Mutating a nanobody against the MPN domain of llmg_1515

The site posed a problem of mixed chemistry: a binder had to cover exposed hydrophobic side chains while accommodating the charged residues and backbone polar groups around them. The target was the MPN domain of the UPF0758 protein llmg_1515 from Lactococcus lactis subsp. cremoris, and the binder was a nanobody. All structures were computed, and each verdict on binding was a prediction from a modeled interface score rather than a measurement.

Target: QVLSSKEYGMSLAFEMQNFEQEHLTATYLDGQNQIIEKKTIFIGAFNHATASPREILYHAVKNLSVGLLVAHNHPSGNLQPSQADKIFTKKIKNACDNIGINFIDHIIVGAGNYYSFRERDSN

Starting nanobody: QVQLVETGGGLVQAGGSLRLSCVASGGTFKILAQGWFRQAPGKERDFVAGIIVISGTTYYQDSVKGRFTISRDNAKNTVYLQMNSLKPEDTAVYYCKANVVTASSGSSSPFVWGRGTLVTVSS

A model of the two together, with the target as the first chain:
Amino acid sequence: QVLSSKEYGMSLAFEMQNFEQEHLTATYLDGQNQIIEKKTIFIGAFNHATASPREILYHAVKNLSVGLLVAHNHPSGNLQPSQADKIFTKKIKNACDNIGINFIDHIIVGAGNYYSFRERDSN
Amino acid sequence: QVQLVETGGGLVQAGGSLRLSCVASGGTFKILAQGWFRQAPGKERDFVAGIIVISGTTYYQDSVKGRFTISRDNAKNTVYLQMNSLKPEDTAVYYCKANVVTASSGSSSPFVWGRGTLVTVSS
Repeated sequence: QVLSSKEYGMSLAFEMQNFEQEHLTATYLDGQNQIIEKKTIFIGAFNHATASPREILYHAVKNLSVGLLVAHNHPSGNLQPSQADKIFTKKIKNACDNIGINFIDHIIVGAGNYYSFRERDSN
Repeated sequence: QVQLVETGGGLVQAGGSLRLSCVASGGTFKILAQGWFRQAPGKERDFVAGIIVISGTTYYQDSVKGRFTISRDNAKNTVYLQMNSLKPEDTAVYYCKANVVTASSGSSSPFVWGRGTLVTVSS
């Protein structure tokens, strides 16, 4: 069950700590924030502008998911979101809102730590 | 608790049509998403079509797009699958699945499956 961005973000930071390339993952959740599936969306040189919300959300419906969390690592360890990260976050959030899936968070991990869009935006 | 019962299966010739129904009943519950899955002999159970209840948004496996339509009557807690232009490869047991929330929900799975209804498409 995904109860907090801190707990899940730290778990992802540990899992992804040795990744040499960026990995974008999607975590698909039920109505009680239990993880249904975690799926790697792509690996390699970053271009979040080409990551397809349609494909990500198709997998959500295949699992009958109603919640979505996305995450990726920065191999550099720099947690600051790039402009592409911010654009992608807005794009995927809007897509979720349009179809009735609860967008939970976008988490960036690096150097054993995490950044959460939800935590920073809720201020 | 919540039970799902499929009806409408049977034998049909290629090019024909069938309409499957899935009625949900039992106790107090809310359905968040529903889908149809099918299992051909010797194959894994596979996604066919899904619907997100709050938005009415539908998704389809590529092989059934344009031929199958999922719909839902919220008042009757019934989901339908209209299957047109049926092909022999559509032969399978069709299962209804729902992502539910109940008053007694705990750590158990949020998913309920129906018992299945057989669809046989003859050439």

Numbering ran sequentially along each chain, with no antibody scheme. At the start, the nanobody's CDR2 and framework F47 covered a patch formed by the target's helical Y58, V61, K62 and I99 and the loop residues G100 and I101. CDR1, CDR3 and framework F37 gathered around target L64, with further contacts to the strand residues I36 and V66 and to the loop bearing D30 and Q32. Each round mutated the nanobody and compared it with the parent, the best design up to that point.

Round 1. G106D, in CDR3, lowered predicted affinity. The glycine had only grazed target Q32, and the variant could not be placed confidently. Aspartate may have restricted the loop or brought an unwelcome charge toward the target loop bearing D30, but the contacts did not settle the cause.

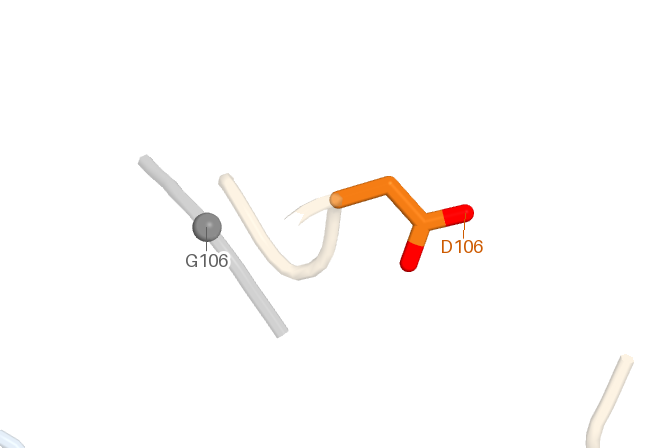
G106D is laid onto the parent's pose, with the old side chain gray and the new one orange; target residues, blue in these close-ups, are too distant to be drawn here. The close-ups each come from a single predicted structure, whose polar contacts are dashed; a bond that most other predictions lack is treated as absent in the text.

Round 2. The CDR2 pair T57N and Y59H was inferior by the score. T57 had rested on target I99 and Y59 on target Y58, V61 and I99, whereas the variant had no reliable pose. Both replacements were more polar and plausibly suited this hydrophobic patch less well, though their effects could not be separated.

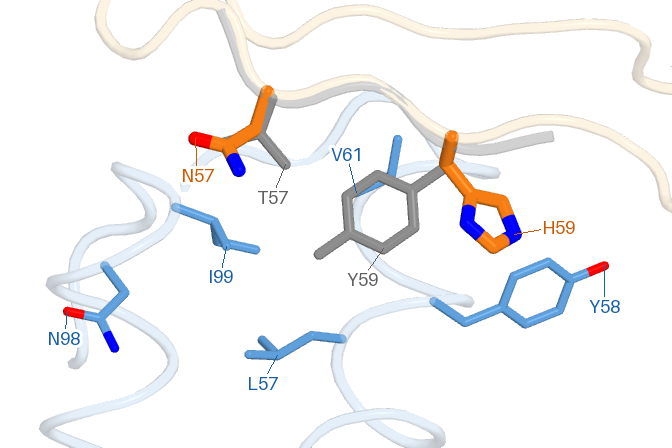
T57N and Y59H are shown with target L57, Y58, V61, N98 and I99.

Round 3. With G50W in CDR2, predicted affinity fell sharply. G50 had made only glancing contact with target V61, and no dependable complex emerged with tryptophan. The glycine probably left room for the target to approach, which an indole ring would have taken away.

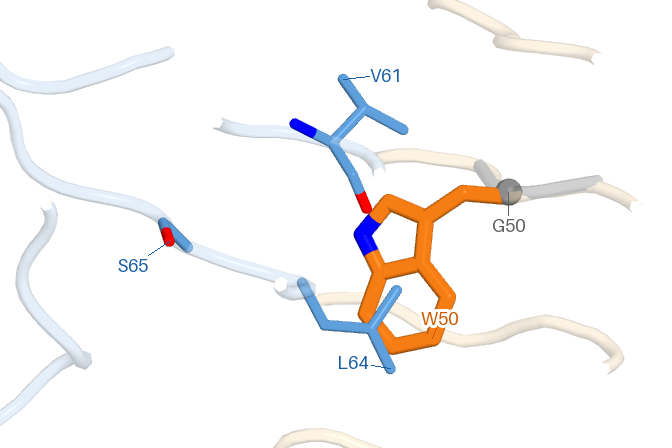
G50W is laid onto the parent's pose beside target V61, L64 and S65.

Round 4. I52W, also in CDR2, caused a large decrease in predicted affinity. Isoleucine had nestled among target V61, I99 and I101, a good match for three branched aliphatic side chains. The variant's placement was uncertain, suggesting that a broad, rigid ring did not fit the same space.

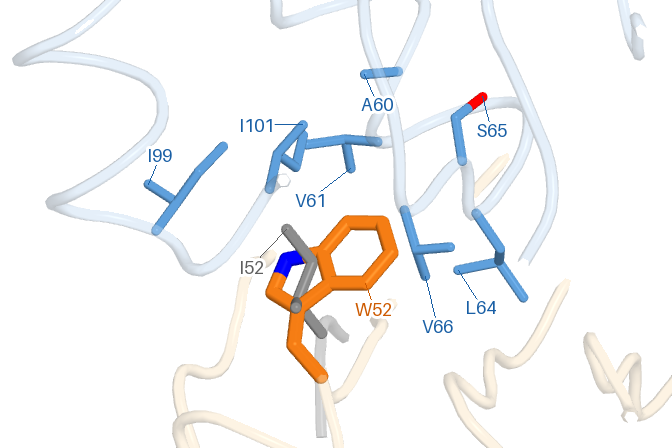
I52W is shown among target residues including V61, L64, V66, I99 and I101.

Round 5. T58A, in CDR2, raised predicted affinity and became the parent. Neither threonine nor alanine touched the target consistently, so the contacts did not explain the gain. An indirect effect on the neighboring binder residues 57 and 59 was possible.

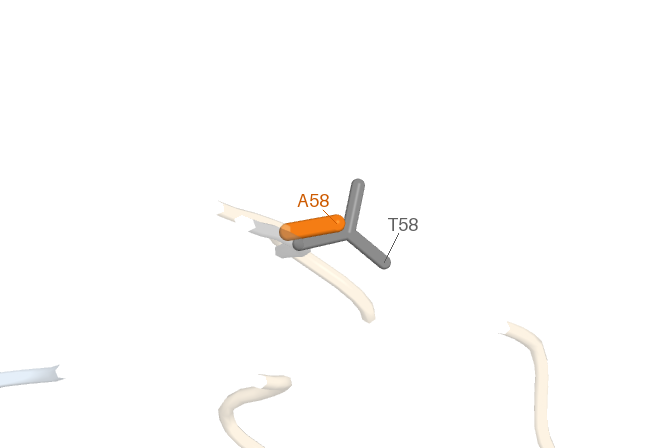
T58A is shown with no target residue near enough to draw.

Round 6. Predicted affinity fell steeply with S55D in CDR2. The serine had lain against target I99 and hydrogen-bonded to its backbone, while the aspartate variant found no convincing pose. A serine hydroxyl can donate a hydrogen bond to a carbonyl. A carboxylate cannot, and it is costly to desolvate, which may account for the loss.

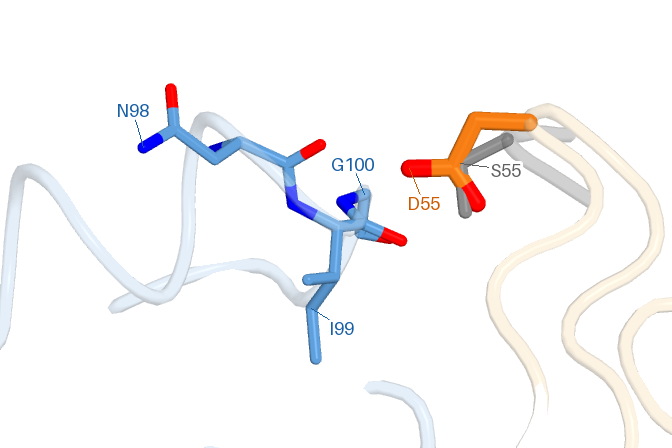
S55D is laid onto the parent's pose next to target N98, I99 and G100.

Round 7. L32V, in CDR1, left predicted affinity about the same and was not kept. Valine met target V66 as leucine had, although binder F111 lost its contact with target L64. A slightly shorter aliphatic side chain appeared adequate here.

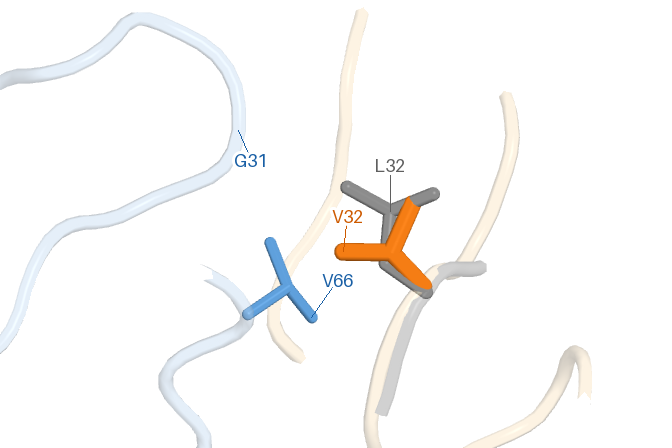
L32V is shown with target G31 and V66.

Round 8. L32Y was far inferior by the score. Tyrosine retained target V66 and also reached G31, but binder F47 lost target Y58, I52 lost target I101, and Y59 lost target L57, which it touched in this parent. The larger ring probably shifted the nanobody, trading central packing for a peripheral contact.

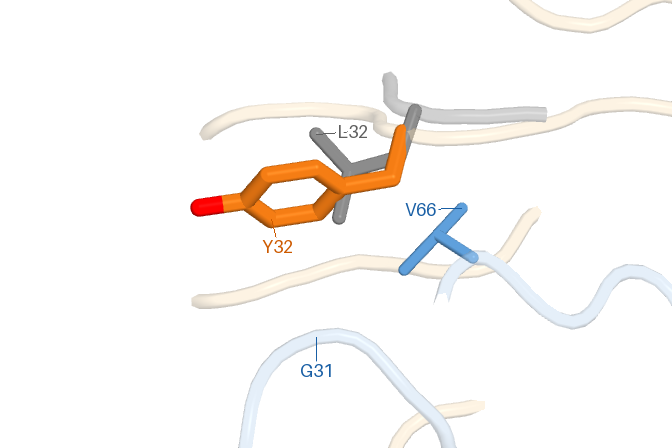
L32Y is shown beside target G31 and V66.

Round 9. G106S made no appreciable difference to predicted affinity, and the parent stood. Serine, like glycine, only brushed target Q32. Since a small neutral side chain was tolerated, the result for aspartate more likely reflected its charge or shape than a strict need for glycine.

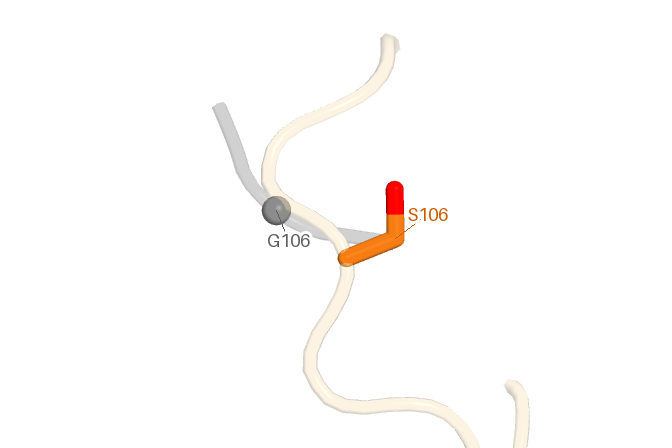
G106S is shown without target residues, none being close enough.

Round 10. Predicted affinity also held steady with S105G in CDR3, which was not adopted. S105 had hydrogen-bonded to target Q32 in the starting model, but in this parent it made only marginal contact, as did glycine. The hydroxyl seemed to contribute little.

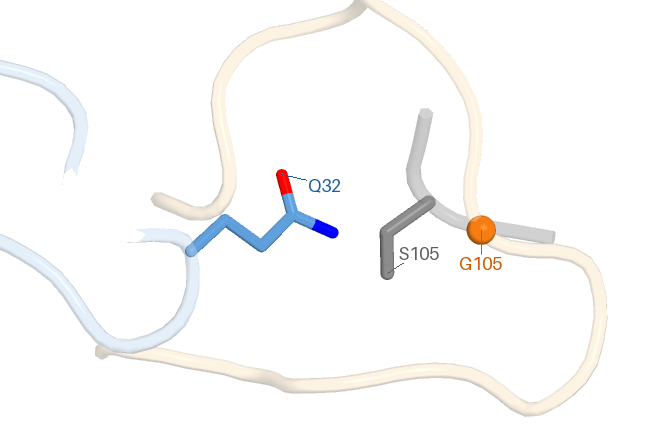
S105G is shown near target Q32.

Round 11. T57V, in CDR2, increased predicted affinity and was carried forward. Both residues lay against target I99. Valine keeps threonine's branched shape but has a methyl in place of the hydroxyl, which probably made it a better partner for isoleucine. That reading also fitted the poorer result of the pair containing T57N.

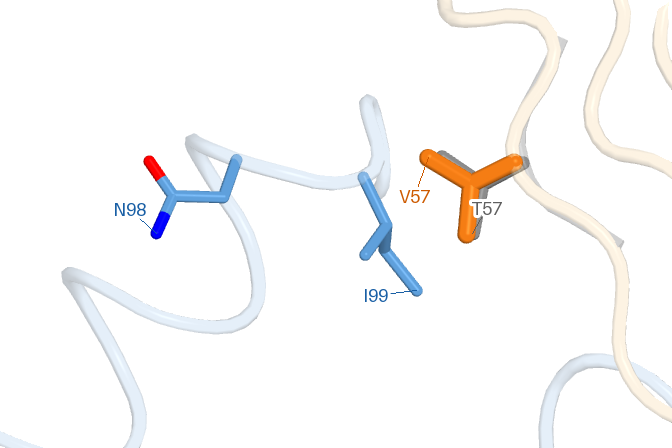
T57V is shown with target N98 and I99.

Round 12. With P110I in CDR3, predicted affinity decreased. Proline had leaned on target D30, whereas isoleucine made no lasting contact. Binder S108 gained a contact with target Q32 and S109 a hydrogen bond to the backbone of target G31, but I54 lost target G100. Proline's ring may have held the loop in a shape worth more than the new contacts.

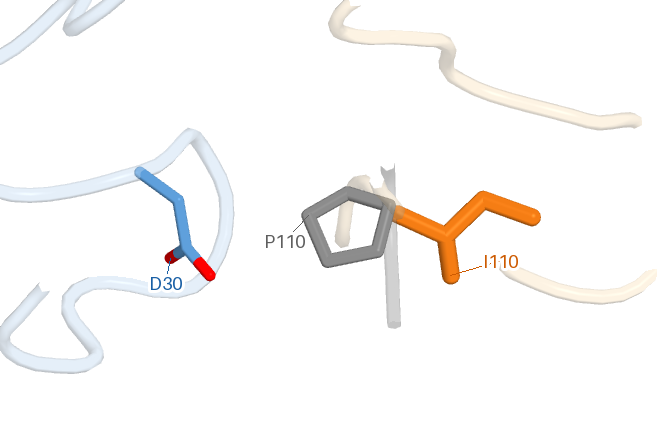
P110I is shown beside target D30.

Round 13. Together, N99L and S109Q in CDR3 lowered predicted affinity greatly. Leucine touched target D30, L64 and V66 but gave up the asparagine's hydrogen bond to the L64 backbone. Position 109 had no stable contact in either form. Binder P110 lost target D30, and binder K65 was no longer close to the like-charged target R54. Covering a backbone polar group without a partner was a plausible cost, though neither mutation was tested alone.

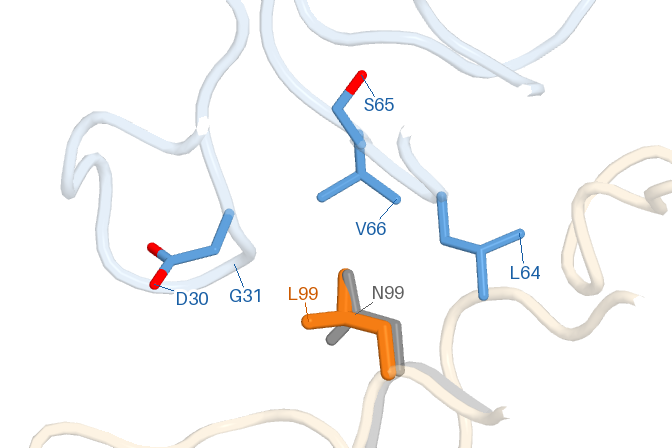
N99L is shown with target D30, G31, L64, S65 and V66.

Round 14. Y59M in CDR2 with G106T in CDR3 was superior by the score, and both entered the parent. Methionine covered the same target residues as tyrosine had: L57, Y58, V61 and I99. T106 lost the glycine's faint contact with target Q32, and binder K65 no longer sat near target R54. A flexible nonpolar chain may have fitted the helical surface better, or reduced repulsion may have helped, but the gain belonged to the pair.

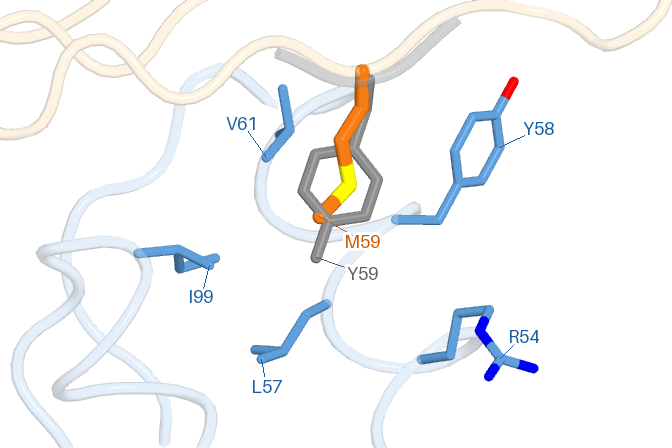
Y59M is shown with target R54, L57, Y58, V61 and I99.

Round 15. Predicted affinity rose with N99Q in CDR3, which became the parent. Glutamine preserved the hydrogen bond to the backbone of target L64, added another to the backbone of G31, and lay against D30. One extra methylene apparently let the amide bridge two target loops, something the leucine tried earlier could not do through hydrogen bonds.

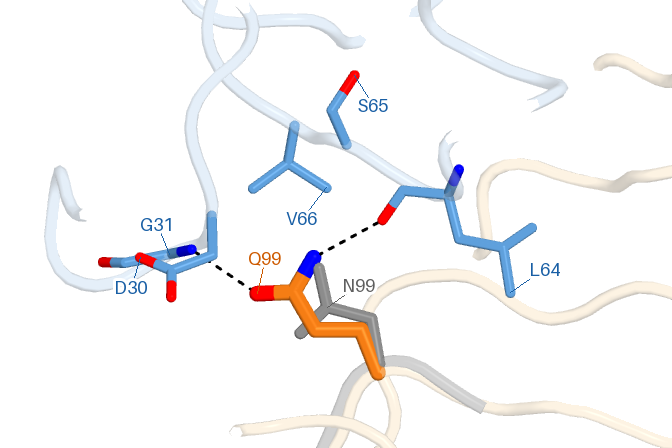
N99Q is shown among target D30, G31, L64, S65 and V66.

Round 16. S108E, in CDR3, left predicted affinity essentially unchanged and was set aside. Serine had skimmed target Q34, while glutamate had no persistent partner and probably faced solvent. Binder K65 came near target R54 again without an evident penalty, which argued against that repulsion being decisive.

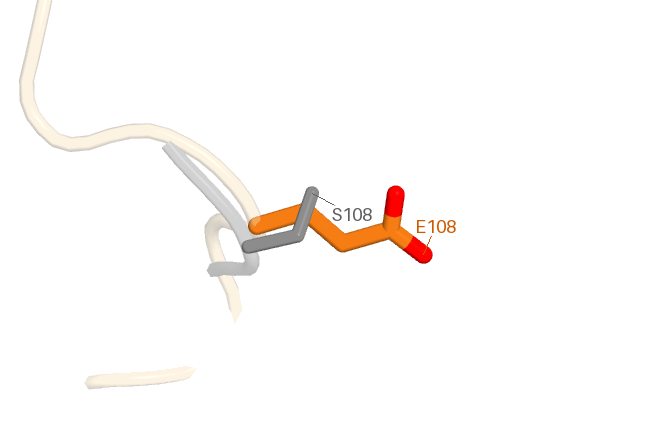
S108E is shown with no target residue in drawing range.

Round 17. K97D, in CDR3, was greatly inferior by the score. Lysine had pressed against target L64, presumably through its long hydrocarbon stem, and the variant could not be positioned with confidence. Aspartate both shortened the side chain and reversed its charge, and either change could have been responsible.

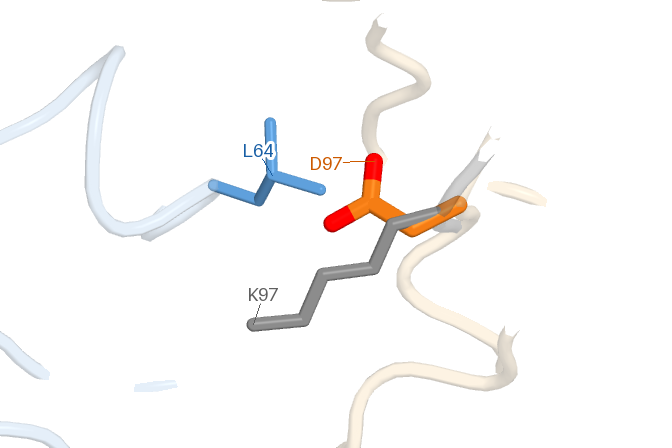
K97D is laid onto the parent's pose beside target L64.

Round 18. G50L, in CDR2, sent predicted affinity down sharply. Where glycine had just reached target V61, leucine instead contacted target S11 and F14 in a different pose. Together with G50W, this suggested that the original arrangement had no room for a bulky side chain at this position.

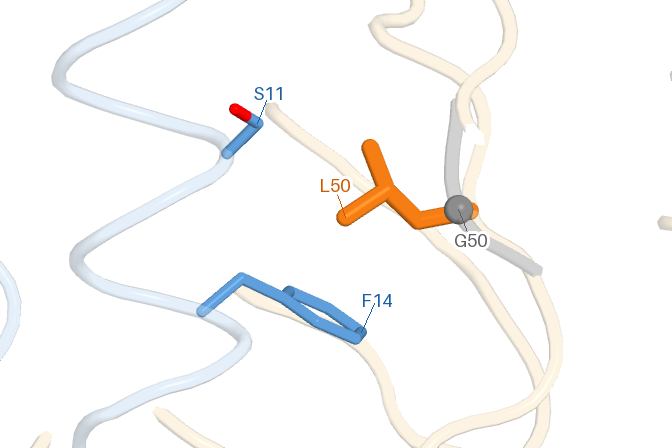
G50L is shown with target S11 and F14, the old binder laid onto the new pose.

The best design was the parent from round 15, carrying T57V, T58A, Y59M, N99Q and G106T. It was far superior to the start by the score, and its interface was modeled with confidence.

Final nanobody: QVQLVETGGGLVQAGGSLRLSCVASGGTFKILAQGWFRQAPGKERDFVAGIIVISGVAMYQDSVKGRFTISRDNAKNTVYLQMNSLKPEDTAVYYCKAQVVTASSTSSSPFVWGRGTLVTVSS

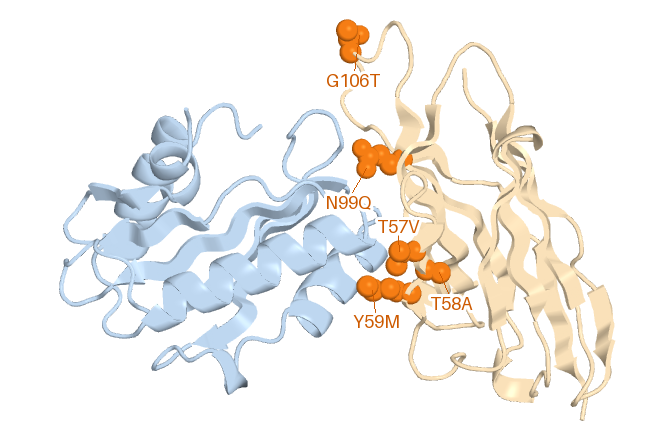
The whole final complex is shown with the target pale blue, the binder pale orange and the side chains that differ from the start as orange spheres.

The predictions favored moderately sized nonpolar side chains over the target's L57, Y58, V61, I99 and I101 patch: binder I52, V57 and M59, the last tested only alongside G106T. Binder F47 and I54 flanked these. A33, K97 and F111 surrounded target L64, leucine or valine at binder position 32 served for target V66, and P110 was preferred beside target D30. The favored polar contacts were neutral groups reaching the target's backbone, with binder S55 bonding to I99 and binder Q99 to both G31 and L64. Alanine at binder position 58 was favored for reasons the contacts did not reveal, while positions 105, 106 and 108 tolerated some change. The predictions argued against bulk at binder position 50, large aromatic rings at 32 and 52, aspartate at 55, 97 and 106, and, less certainly, more polar residues at 57 and 59 or the loss of the amide at 99.